User: The target is Chaperone NapD, and the binder is a nanobody.
Target sequence: MTEVVHISSLLLRADPQKFEQILAEVAKIEMAEVPLSDPSGKIIVTLETENQSAIVEALTQLQLLDGVVSASLVYHQTD
Starting nanobody, with residues numbered straight along the chain: QVQLVESGGGSVQAGGSLRLSCAASGSTSGIFLMAWFRQAPGKGREGVAVIVAGTFYADAVKGRFTISQDNAKNTLYLQMNSLKPEDTAMYYCAAESWDSPYTGNDNIEIYGYWGQGTQVTVSS

Structure prediction before any mutation:
Amino acid sequence: MTEVVHISSLLLRADPQKFEQILAEVAKIEMAEVPLSDPSGKIIVTLETENQSAIVEALTQLQLLDGVVSASLVYHQTD
Amino acid sequence: QVQLVESGGGSVQAGGSLRLSCAASGSTSGIFLMAWFRQAPGKGREGVAVIVAGTFYADAVKGRFTISQDNAKNTLYLQMNSLKPEDTAMYYCAAESWDSPYTGNDNIEIYGYWGQGTQVTVSS
Repeated sequence: MTEVVHISSLLLRADPQKFEQILAEVAKIEMAEVPLSDPSGKIIVTLETENQSAIVEALTQLQLLDGVVSASLVYHQTD
Repeated sequence: QVQLVESGGGSVQAGGSLRLSCAASGSTSGIFLMAWFRQAPGKGREGVAVIVAGTFYADAVKGRFTISQDNAKNTLYLQMNSLKPEDTAMYYCAAESWDSPYTGNDNIEIYGYWGQGTQVTVSS
């Protein structure tokens, strides 16, 4: 396995009525954590990934969740 | 609504230091994301540093700049050390809050609130 770690923060904006459903779906993503969220539908997701393409895949997966209006990269950094 | 006011800009010789401040007022308790951006003449606005669930820096400023907040989260700082002429730019404070209606999806459009900017000029 590689030793390179990509650390990213994403902002999800979602329908507030689906907030809990979306949190449950994010919890299924192995590389993801949710350090901050609010019932307004705004959710910060942090990702630890092996490469940059995994970030793009995660963004795409999150954008496709029912009720997600947008998923945006806040910042991306390697350690 | 949140209002952001930057200060601390000015002129300095290369190798010098400046500390920028960004005072937030209004509905500040909902702020969860803050950042510094900069824009040099004739160039696009670019991210410099972000504070959210950790701190993030542009490669060009790593090791020289430090983003921080006070305990009340009403003031954001950017400590800028070892300044170079290429750091010359207008520096902007940006924030996003839980109650912002903004729904954009690129790095600049993430932030619903922006300050007016403070000019930093680094001479050789």
The structures and the binding effects discussed here are all computed, not measured, and could be mistaken. Round one makes four swaps: L33W in the first CDR, V52F and A53V in the second, and E96G in the third. How does L33W/V52F/A53V/E96G compare with the parent sequence?

Reply: Predicted binding is much reduced, so the starting design remains the parent sequence. There, Leu33 packs against the target's Val74, Val52 against Ile44 and Ala53 against Pro35, while Glu96 forms a salt bridge with Arg13. For the variant, the model finds no arrangement it trusts, so there are no new contacts to compare. Glycine has no charge to offer Arg13, which may be part of the problem, but four swaps together can't be told apart.

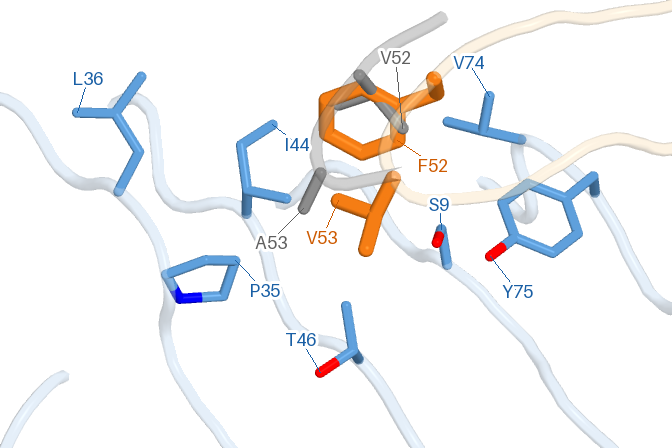
Close-up of V52F and A53V, with the old side chains gray, the new ones orange and the target's residues, including Pro35, Leu36, Ile44 and Val74, blue. Throughout, dashed lines are the polar contacts of just the one model drawn; the description keeps to bonds found in a majority of the models.

User: Next, a single swap in the second CDR: A53W, a very small side chain exchanged for a very large one. What does that do?

Reply: The variant is less likely to bind, by the model, and the parent sequence stays as it was. Ala53 touches the target's Pro35, and Trp53 still does. The listed contacts therefore don't explain the drop. Perhaps the indole is simply too bulky for this spot, though that is an inference from size alone.

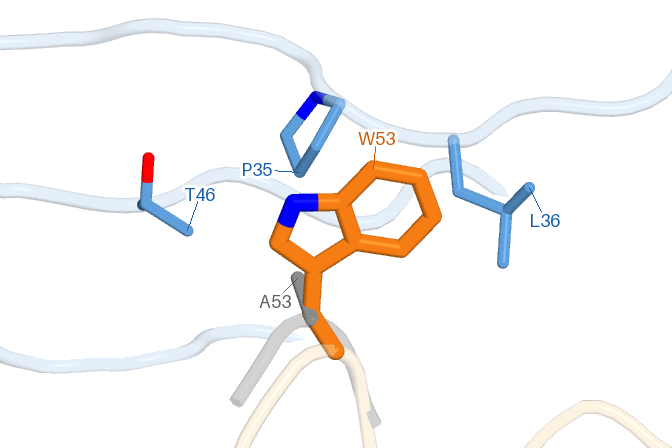
Close-up of A53W beside the target's Pro35, Leu36 and Thr46.

User: Now T55E in the second CDR, together with E96D in the third. E96D keeps the negative charge but shortens the side chain. Is T55E/E96D any different from the parent sequence?

Reply: It is inferior by the score, and neither swap is kept. Residue 55 makes only slight contact with the target's Gln77, before and after. The change is at 96: Glu96 pairs with Arg13, whereas Asp96 pairs with Lys42. Nearby, Trp98 loses its backbone hydrogen bond to Lys42, while Ala53 gains contact with Leu36. The shorter acid may be less able to serve Arg13, but T55E came along too, so the loss can't be pinned on E96D.

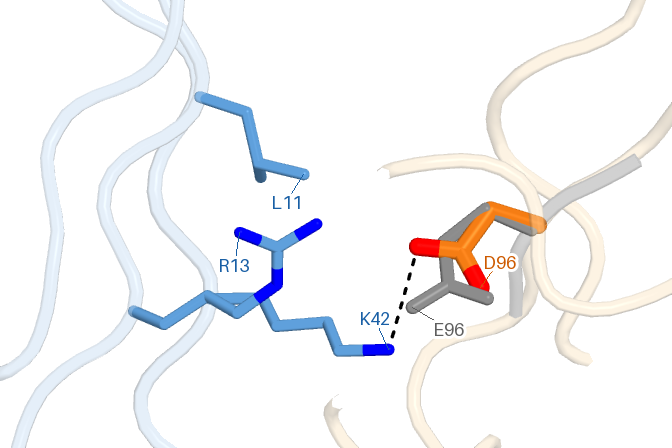
Close-up of E96D with the target's Leu11, Arg13 and Lys42.

User: Four swaps again: V52A, T55L and Y57R in the second CDR, and S100R in the third. How does V52A/T55L/Y57R/S100R fare?

Reply: Predicted binding is reduced, and the parent sequence is unchanged. Ala52 no longer reaches the target's Ile44, and residue 57 loses its backbone hydrogen bonds to Tyr75 and Gln77. Ala53 and Phe56 also lose their packing on Pro35 and Tyr75. In return, Leu55 packs on Pro35 and Leu36, and Ala58 on Tyr75. Arg100 keeps the backbone hydrogen bond to Lys42 but brings its positive charge close to Arg13. That repulsion is a plausible cost, though not one this set isolates.

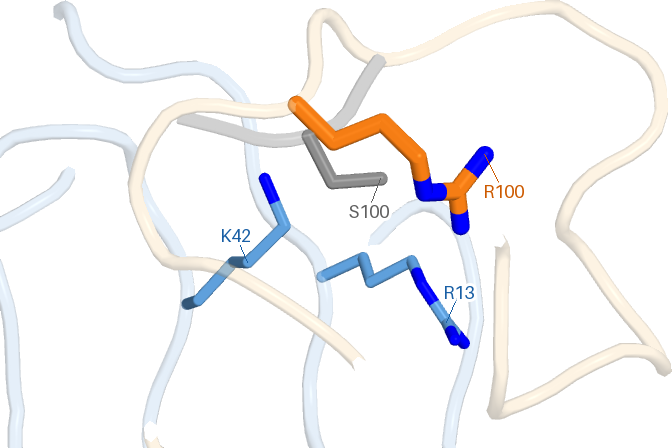
Close-up of S100R near the target's Arg13 and Lys42.

User: Back to Glu96 in the third CDR, this time alone: E96Y. What happens when an acid becomes an aromatic?

Reply: The variant is far less likely to bind, by the model, so Glu96 stays. The parent residue forms a salt bridge with the target's Arg13. With Tyr96, the predicted complex is too uncertain for its contacts to be read. Tyrosine carries no negative charge to pair with arginine, which probably matters here, and since this is the only swap, the loss does belong to it.

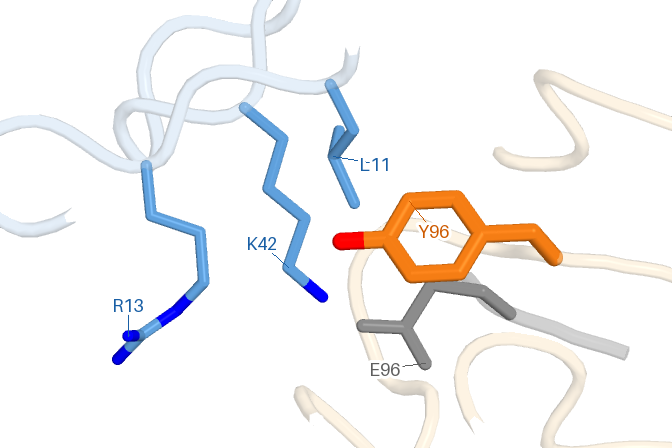
Close-up of E96Y with the target's Leu11, Arg13 and Lys42.

User: Round six changes both ends of the interface: F32H and L33E in the first CDR, D99F and N105H in the third. Where does F32H/L33E/D99F/N105H land?

Reply: It is far inferior by the score, and nothing carries forward. In the parent sequence, Phe32 packs on the target's Leu11, Lys42 and Ile44, and Leu33 on Val74. Asp99 only grazes Lys42, and Asn105 gives a backbone hydrogen bond to Ser72. No dependable pose emerges for the variant. A likely factor is the loss of greasy side chains in the first CDR, with a charged glutamate now facing Val74, but the swaps aren't separated.

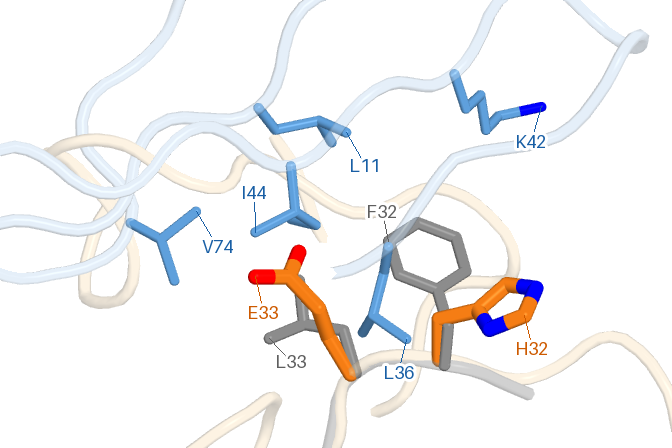
Close-up of F32H and L33E, laid onto the earlier design's pose, with the target's Leu11, Leu36, Lys42, Ile44 and Val74.

User: What about F56L in the second CDR with Y102D in the third? One trims an aromatic ring, and the other introduces an acid.

Reply: Predicted binding drops by a large margin, and the parent sequence keeps Phe56 and Tyr102. Phe56 packs on the target's Ile7, Ser9, Tyr75 and Gln77; Leu56 keeps only Tyr75. Asp102, by contrast, still packs on Arg13 and adds a salt bridge to it, and Ile110 gains contact with Leu11. So a new charge pair doesn't rescue the variant. The lost reach of the aromatic ring may explain the result, though the two swaps were made together.

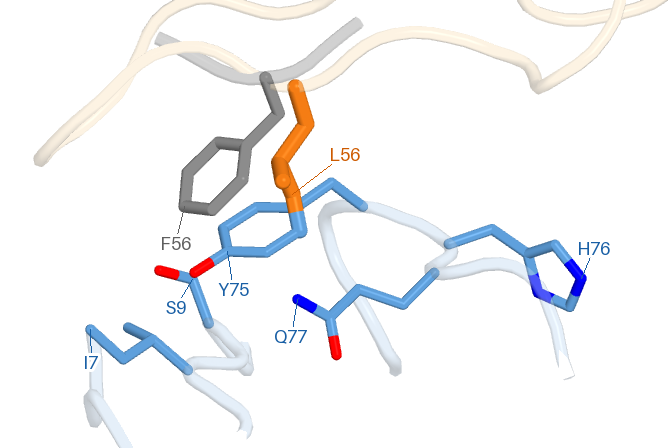
Close-up of F56L with the target's Ile7, Ser9, Tyr75, His76 and Gln77.

User: Position 102 again, now by itself: Y102N. Does a smaller, uncharged polar residue change anything?

Reply: Yes, predicted binding is improved, and Asn102 joins the parent sequence. Tyr102 packs its side chain on the target's Arg13; Asn102 gives that up and forms a backbone hydrogen bond to Arg13 instead. Elsewhere, Ala53 now also touches Leu36, and Ile110 touches Leu11. The smaller side chain may let the loop sit closer, which is a guess, but the gain itself comes from this one swap.

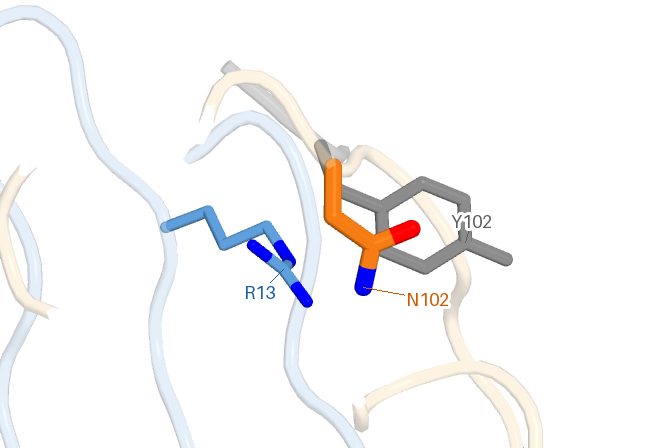
Close-up of Y102N beside the target's Arg13.

User: With Asn102 in place, the next pair is F56Y in the second CDR and N107M in the third. How does F56Y/N107M do?

Reply: It is superior by the score, and both swaps are carried forward. Tyr56 keeps all of Phe56's packing, adds the target's Ser8, and makes a hydrogen bond to Ser9. Met107 packs on Leu73 and Tyr75, where Asn107 only skimmed Leu73 and Val74. One contact goes: the backbone hydrogen bond from Tyr57 to Tyr75. Tyrosine's added hydroxyl beside a serine is a reasonable source of the gain, but Met107 could share the credit.

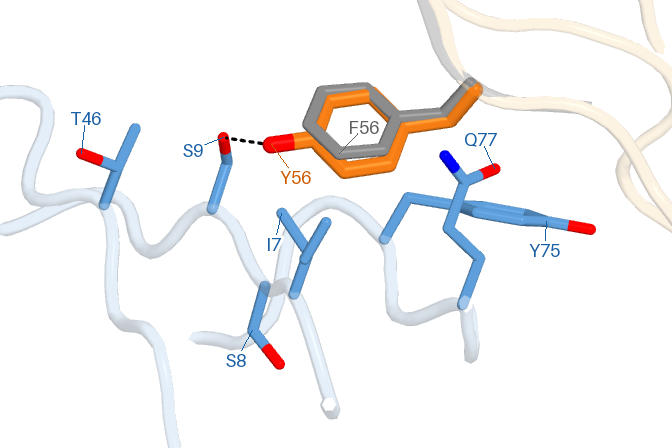
Close-up of F56Y with the target's Ile7, Ser8, Ser9, Thr46, Tyr75 and Gln77.

User: Then A53I, Y56D and Y57E in the second CDR, plus S100P in the third. What does A53I/Y56D/Y57E/S100P do to the new parent sequence?

Reply: Predicted binding is sharply reduced, and all four are dropped. The parent's Ala53 packs on the target's Pro35 and Leu36, and Tyr56 covers Ile7, Ser8, Ser9, Tyr75 and Gln77. Tyr57 and Ser100 contribute backbone hydrogen bonds to Gln77 and Lys42. The variant has no pose firm enough to interpret. Replacing Tyr56's broad aromatic surface with a small acid looks costly, but that remains an inference within a group of four.

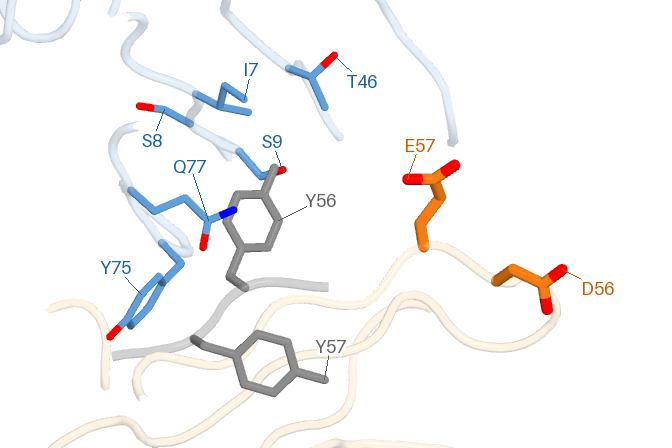
Close-up of Y56D and Y57E, laid onto the earlier design's pose, with the target's Ile7, Ser8, Ser9, Thr46, Tyr75 and Gln77.

User: Another four: Y57L in the second CDR, with S100L, N102D and I110R in the third. How is Y57L/S100L/N102D/I110R ranked?

Reply: Far below the parent sequence, which therefore stands: the model rates this variant much less likely to bind. Before the change, Tyr57, Ser100 and Asn102 supply backbone hydrogen bonds to the target's Gln77, Lys42 and Arg13. Ile110 bonds to Arg13 in the same way and packs on Val74. Afterwards, the prediction is too unsure to show what replaces them. Arg110 would put a positive charge near Arg13, a plausible penalty that the combined swaps leave unproven.

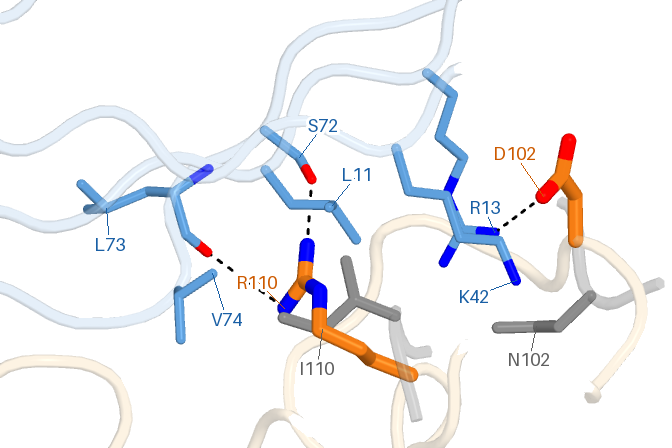
Close-up of I110R and N102D with the target's Leu11, Arg13, Lys42, Ser72, Leu73 and Val74.

User: Now M34L in the first CDR, G54L in the second, and D99E and N105T in the third. Does M34L/G54L/D99E/N105T move the prediction?

Reply: It does: predicted binding is improved, and all four swaps enter the parent sequence. Leu54 packs on the target's Thr46, which Gly54 couldn't reach. Residue 34 makes no lasting contact either way, Glu99 grazes Lys42 much as Asp99 did, and Thr105 keeps the backbone hydrogen bond to Ser72. Glu96, itself unchanged, now bridges to Lys42 as well as Arg13. The extra side chain at 54 may help, but the credit belongs to the set.

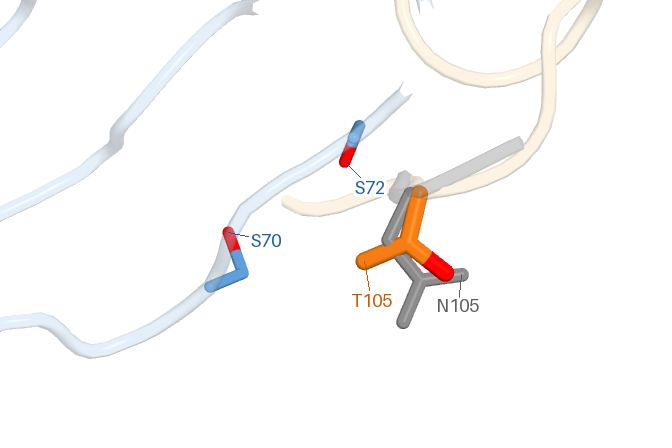
Close-up of N105T with the target's Ser70 and Ser72.

User: The next set reverses one of those swaps, L34M, and adds A53G and Y56H in the second CDR and M107G in the third. What is the result of L34M/A53G/Y56H/M107G?

Reply: This one is far inferior by the score, and the parent sequence holds. Gly53 loses the target's Pro35 and Leu36, and Gly107 loses Leu73 and Tyr75. His56 still packs on Ile7, Ser8, Ser9 and Tyr75, but it lets go of Gln77 and keeps only one of Tyr56's two hydrogen bonds to Ser9. Thr105 picks up Ser70. The two glycines strip away side-chain contact, which probably hurts, though no single swap can be blamed.

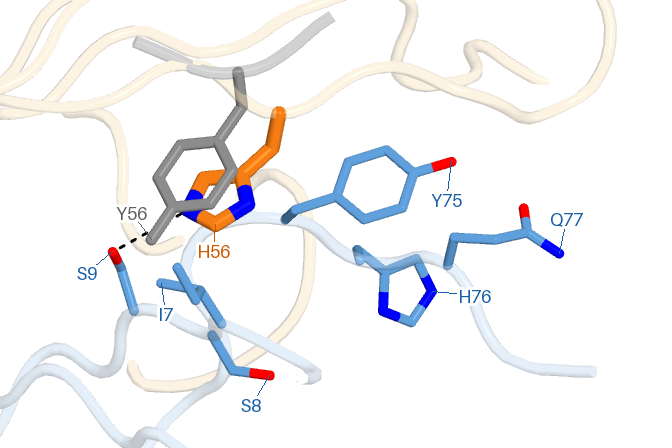
Close-up of Y56H with the target's Ile7, Ser8, Ser9, Tyr75, His76 and Gln77.

User: Then Y56F, which takes the hydroxyl off again, with N102R in the third CDR. How does Y56F/N102R compare?

Reply: Predicted binding is reduced, so Tyr56 and Asn102 remain. Phe56 packs on the same five target residues as Tyr56 but loses both hydrogen bonds to Ser9. Arg102 retains the backbone hydrogen bond to Arg13, and Ala58 gains one to Tyr75. Losing the hydroxyl's bonds is a likely cost. Even so, Arg102 adds a positive charge near Arg13, and the pair doesn't show which swap matters more.

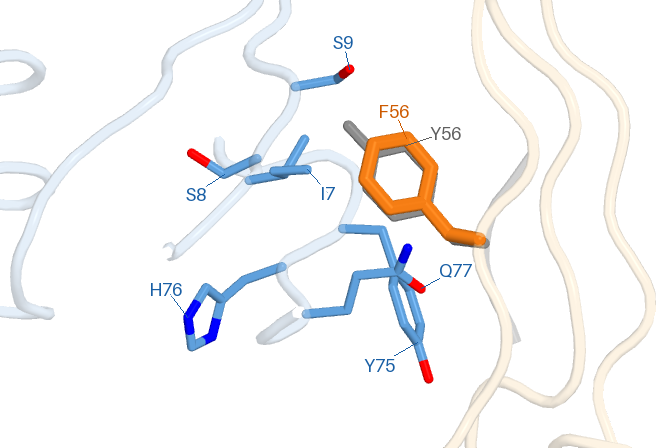
Close-up of Y56F with the target's Ile7, Ser8, Ser9, Tyr75, His76 and Gln77.

User: One swap alone in the second CDR: L54Y. Does an aromatic there differ from leucine?

Reply: Not by this prediction: binding is essentially unchanged, and the parent sequence keeps Leu54. Both side chains pack on the target's Thr46, and no other contact shifts. The spot seems to accept either a branched greasy residue or a larger aromatic one.

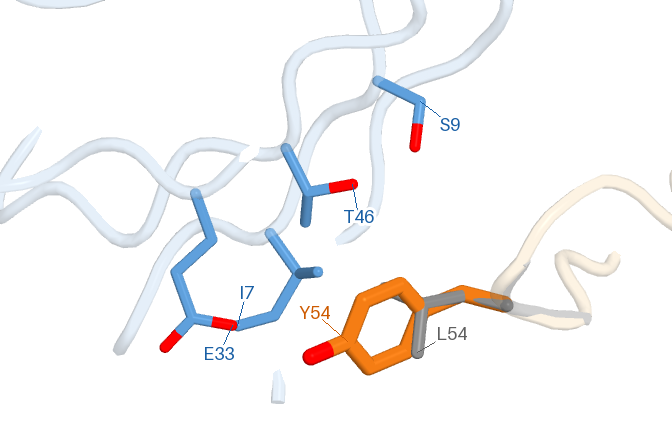
Close-up of L54Y with the target's Ile7, Ser9, Glu33 and Thr46.

User: Position 54 again, with L54F, joined by Y56Q in the same CDR. What does L54F/Y56Q give?

Reply: A variant less likely to bind, by the model; neither swap is adopted. Phe54 holds the target's Thr46 and adds Ile7. Gln56 still hydrogen-bonds to Ser9 and gains a bond to the backbone of Ile7, but it packs only on Tyr75 and Gln77. Ala53 also loses Leu36, while Ala58 gains a backbone hydrogen bond to Tyr75. Glutamine can form hydrogen bonds but has no ring to spread over the surface, which may be why it falls short, if L54F isn't at fault.

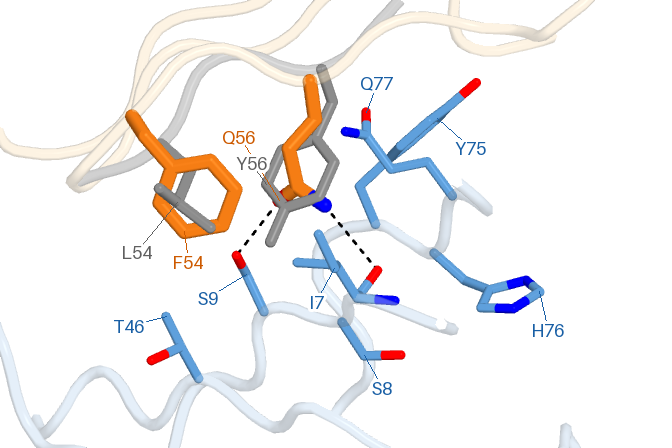
Close-up of Y56Q and L54F with the target's Ile7, Ser8, Ser9, Thr46, Tyr75, His76 and Gln77.

User: Now F32W in the first CDR and I110K in the third. One enlarges an aromatic, and the other adds a positive charge. How does F32W/I110K score?

Reply: Much worse than the parent sequence, which is retained; predicted binding falls heavily. Trp32 keeps the target's Leu11 and Ile44 and adds Val74, but loses Lys42. Lys110 packs on Val74 and Tyr75 and bonds to the backbone of Val74, yet the backbone hydrogen bond to Arg13 is gone. Val52 gains contacts with Ser9 and Val74, while Ala53 loses Leu36. Most strikingly, Glu96 loses its salt bridges to both Arg13 and Lys42. Those lost charge pairs may account for much of the drop, whichever swap caused them.

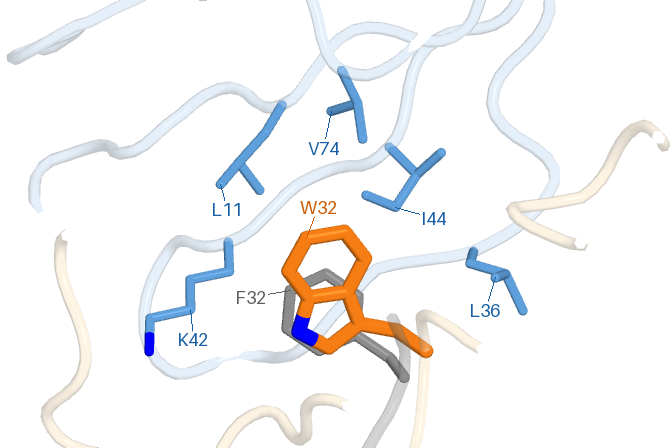
Close-up of F32W with the target's Leu11, Leu36, Lys42, Ile44 and Val74.

User: And F32M and L33F in the first CDR, Y56V in the second, and S100A in the third?

Reply: F32M/L33F/Y56V/S100A is far less likely to bind, by the model, and the parent sequence is kept. It gives up Phe32's packing on the target's Leu11, Lys42 and Ile44, Leu33's on Val74, and Tyr56's broad contact with its two hydrogen bonds to Ser9. Ser100's backbone bond to Lys42 is in doubt too, because no trustworthy pose is predicted. Valine has neither ring nor hydroxyl to replace Tyr56's, a probable weakness among four untested separately.

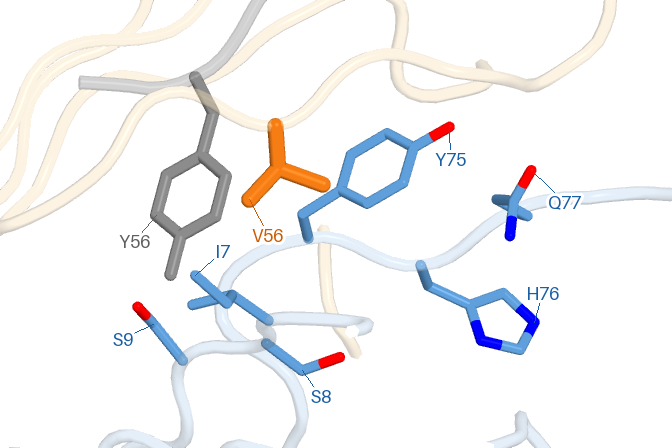
Close-up of Y56V with the target's Ile7, Ser8, Ser9, Tyr75, His76 and Gln77.

User: Which design is best overall, then?

Reply: The parent sequence from the M34L/G54L/D99E/N105T round, which also carries Y102N, F56Y and N107M. Its predicted binding is far better than the starting design's, and its modelled interface is confident.
Best design: QVQLVESGGGSVQAGGSLRLSCAASGSTSGIFLLAWFRQAPGKGREGVAVIVALTYYADAVKGRFTISQDNAKNTLYLQMNSLKPEDTAMYYCAAESWESPNTGTDMIEIYGYWGQGTQVTVSS

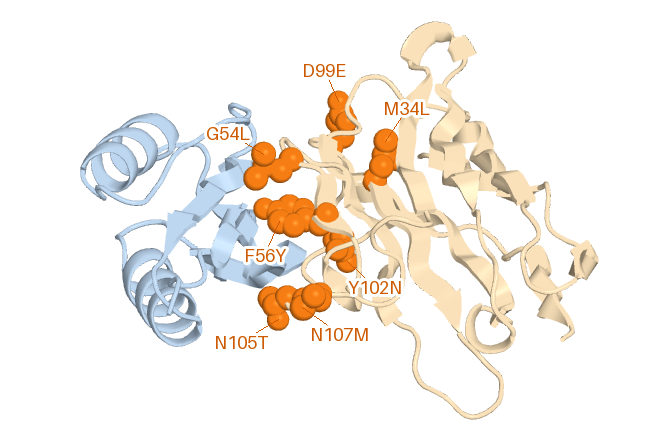
The whole complex, with the target pale blue, the binder pale orange, and the side chains that differ from the start shown as orange spheres.

User: What does this target want from a binder?

Reply: The predictions favor an acid in the middle, with greasy and aromatic contacts around it. Glutamate at 96 pairs with the target's Arg13 and Lys42. Tyrosine there, tested alone, is far worse, and aspartate and glycine appear only in losing sets. Nearby positive charge looks unwise: arginine at 100, 102 or 110 and lysine at 110 all sit in losing combinations.

At 56, the predictions favor tyrosine, whose ring covers Ile7, Ser8, Ser9, Tyr75 and Gln77 and whose hydroxyl can bond to Ser9. Every later replacement loses, though always with other swaps. Phe32, Leu33, Val52 and Ile110 suit the greasy patches around Leu11, Ile44 and Val74, and no substitute for them appears in a winning set. Met107 and Leu54 add useful packing, and tyrosine does equally well at 54.

Position 53 favors a small residue: tryptophan alone is worse, while glycine, valine and isoleucine fail only in company. Asparagine at 102 is the clearest single gain, and a salt bridge from aspartate there rescued neither set that included it. Trp98, never varied, packs on Leu36, Ser37, Asp38 and Lys42, so keeping it is sensible but untested. Finally, Ser100 and Thr105 bond through their backbones, so a swap there should be judged by whether the loop keeps its shape as well as by the new side chain.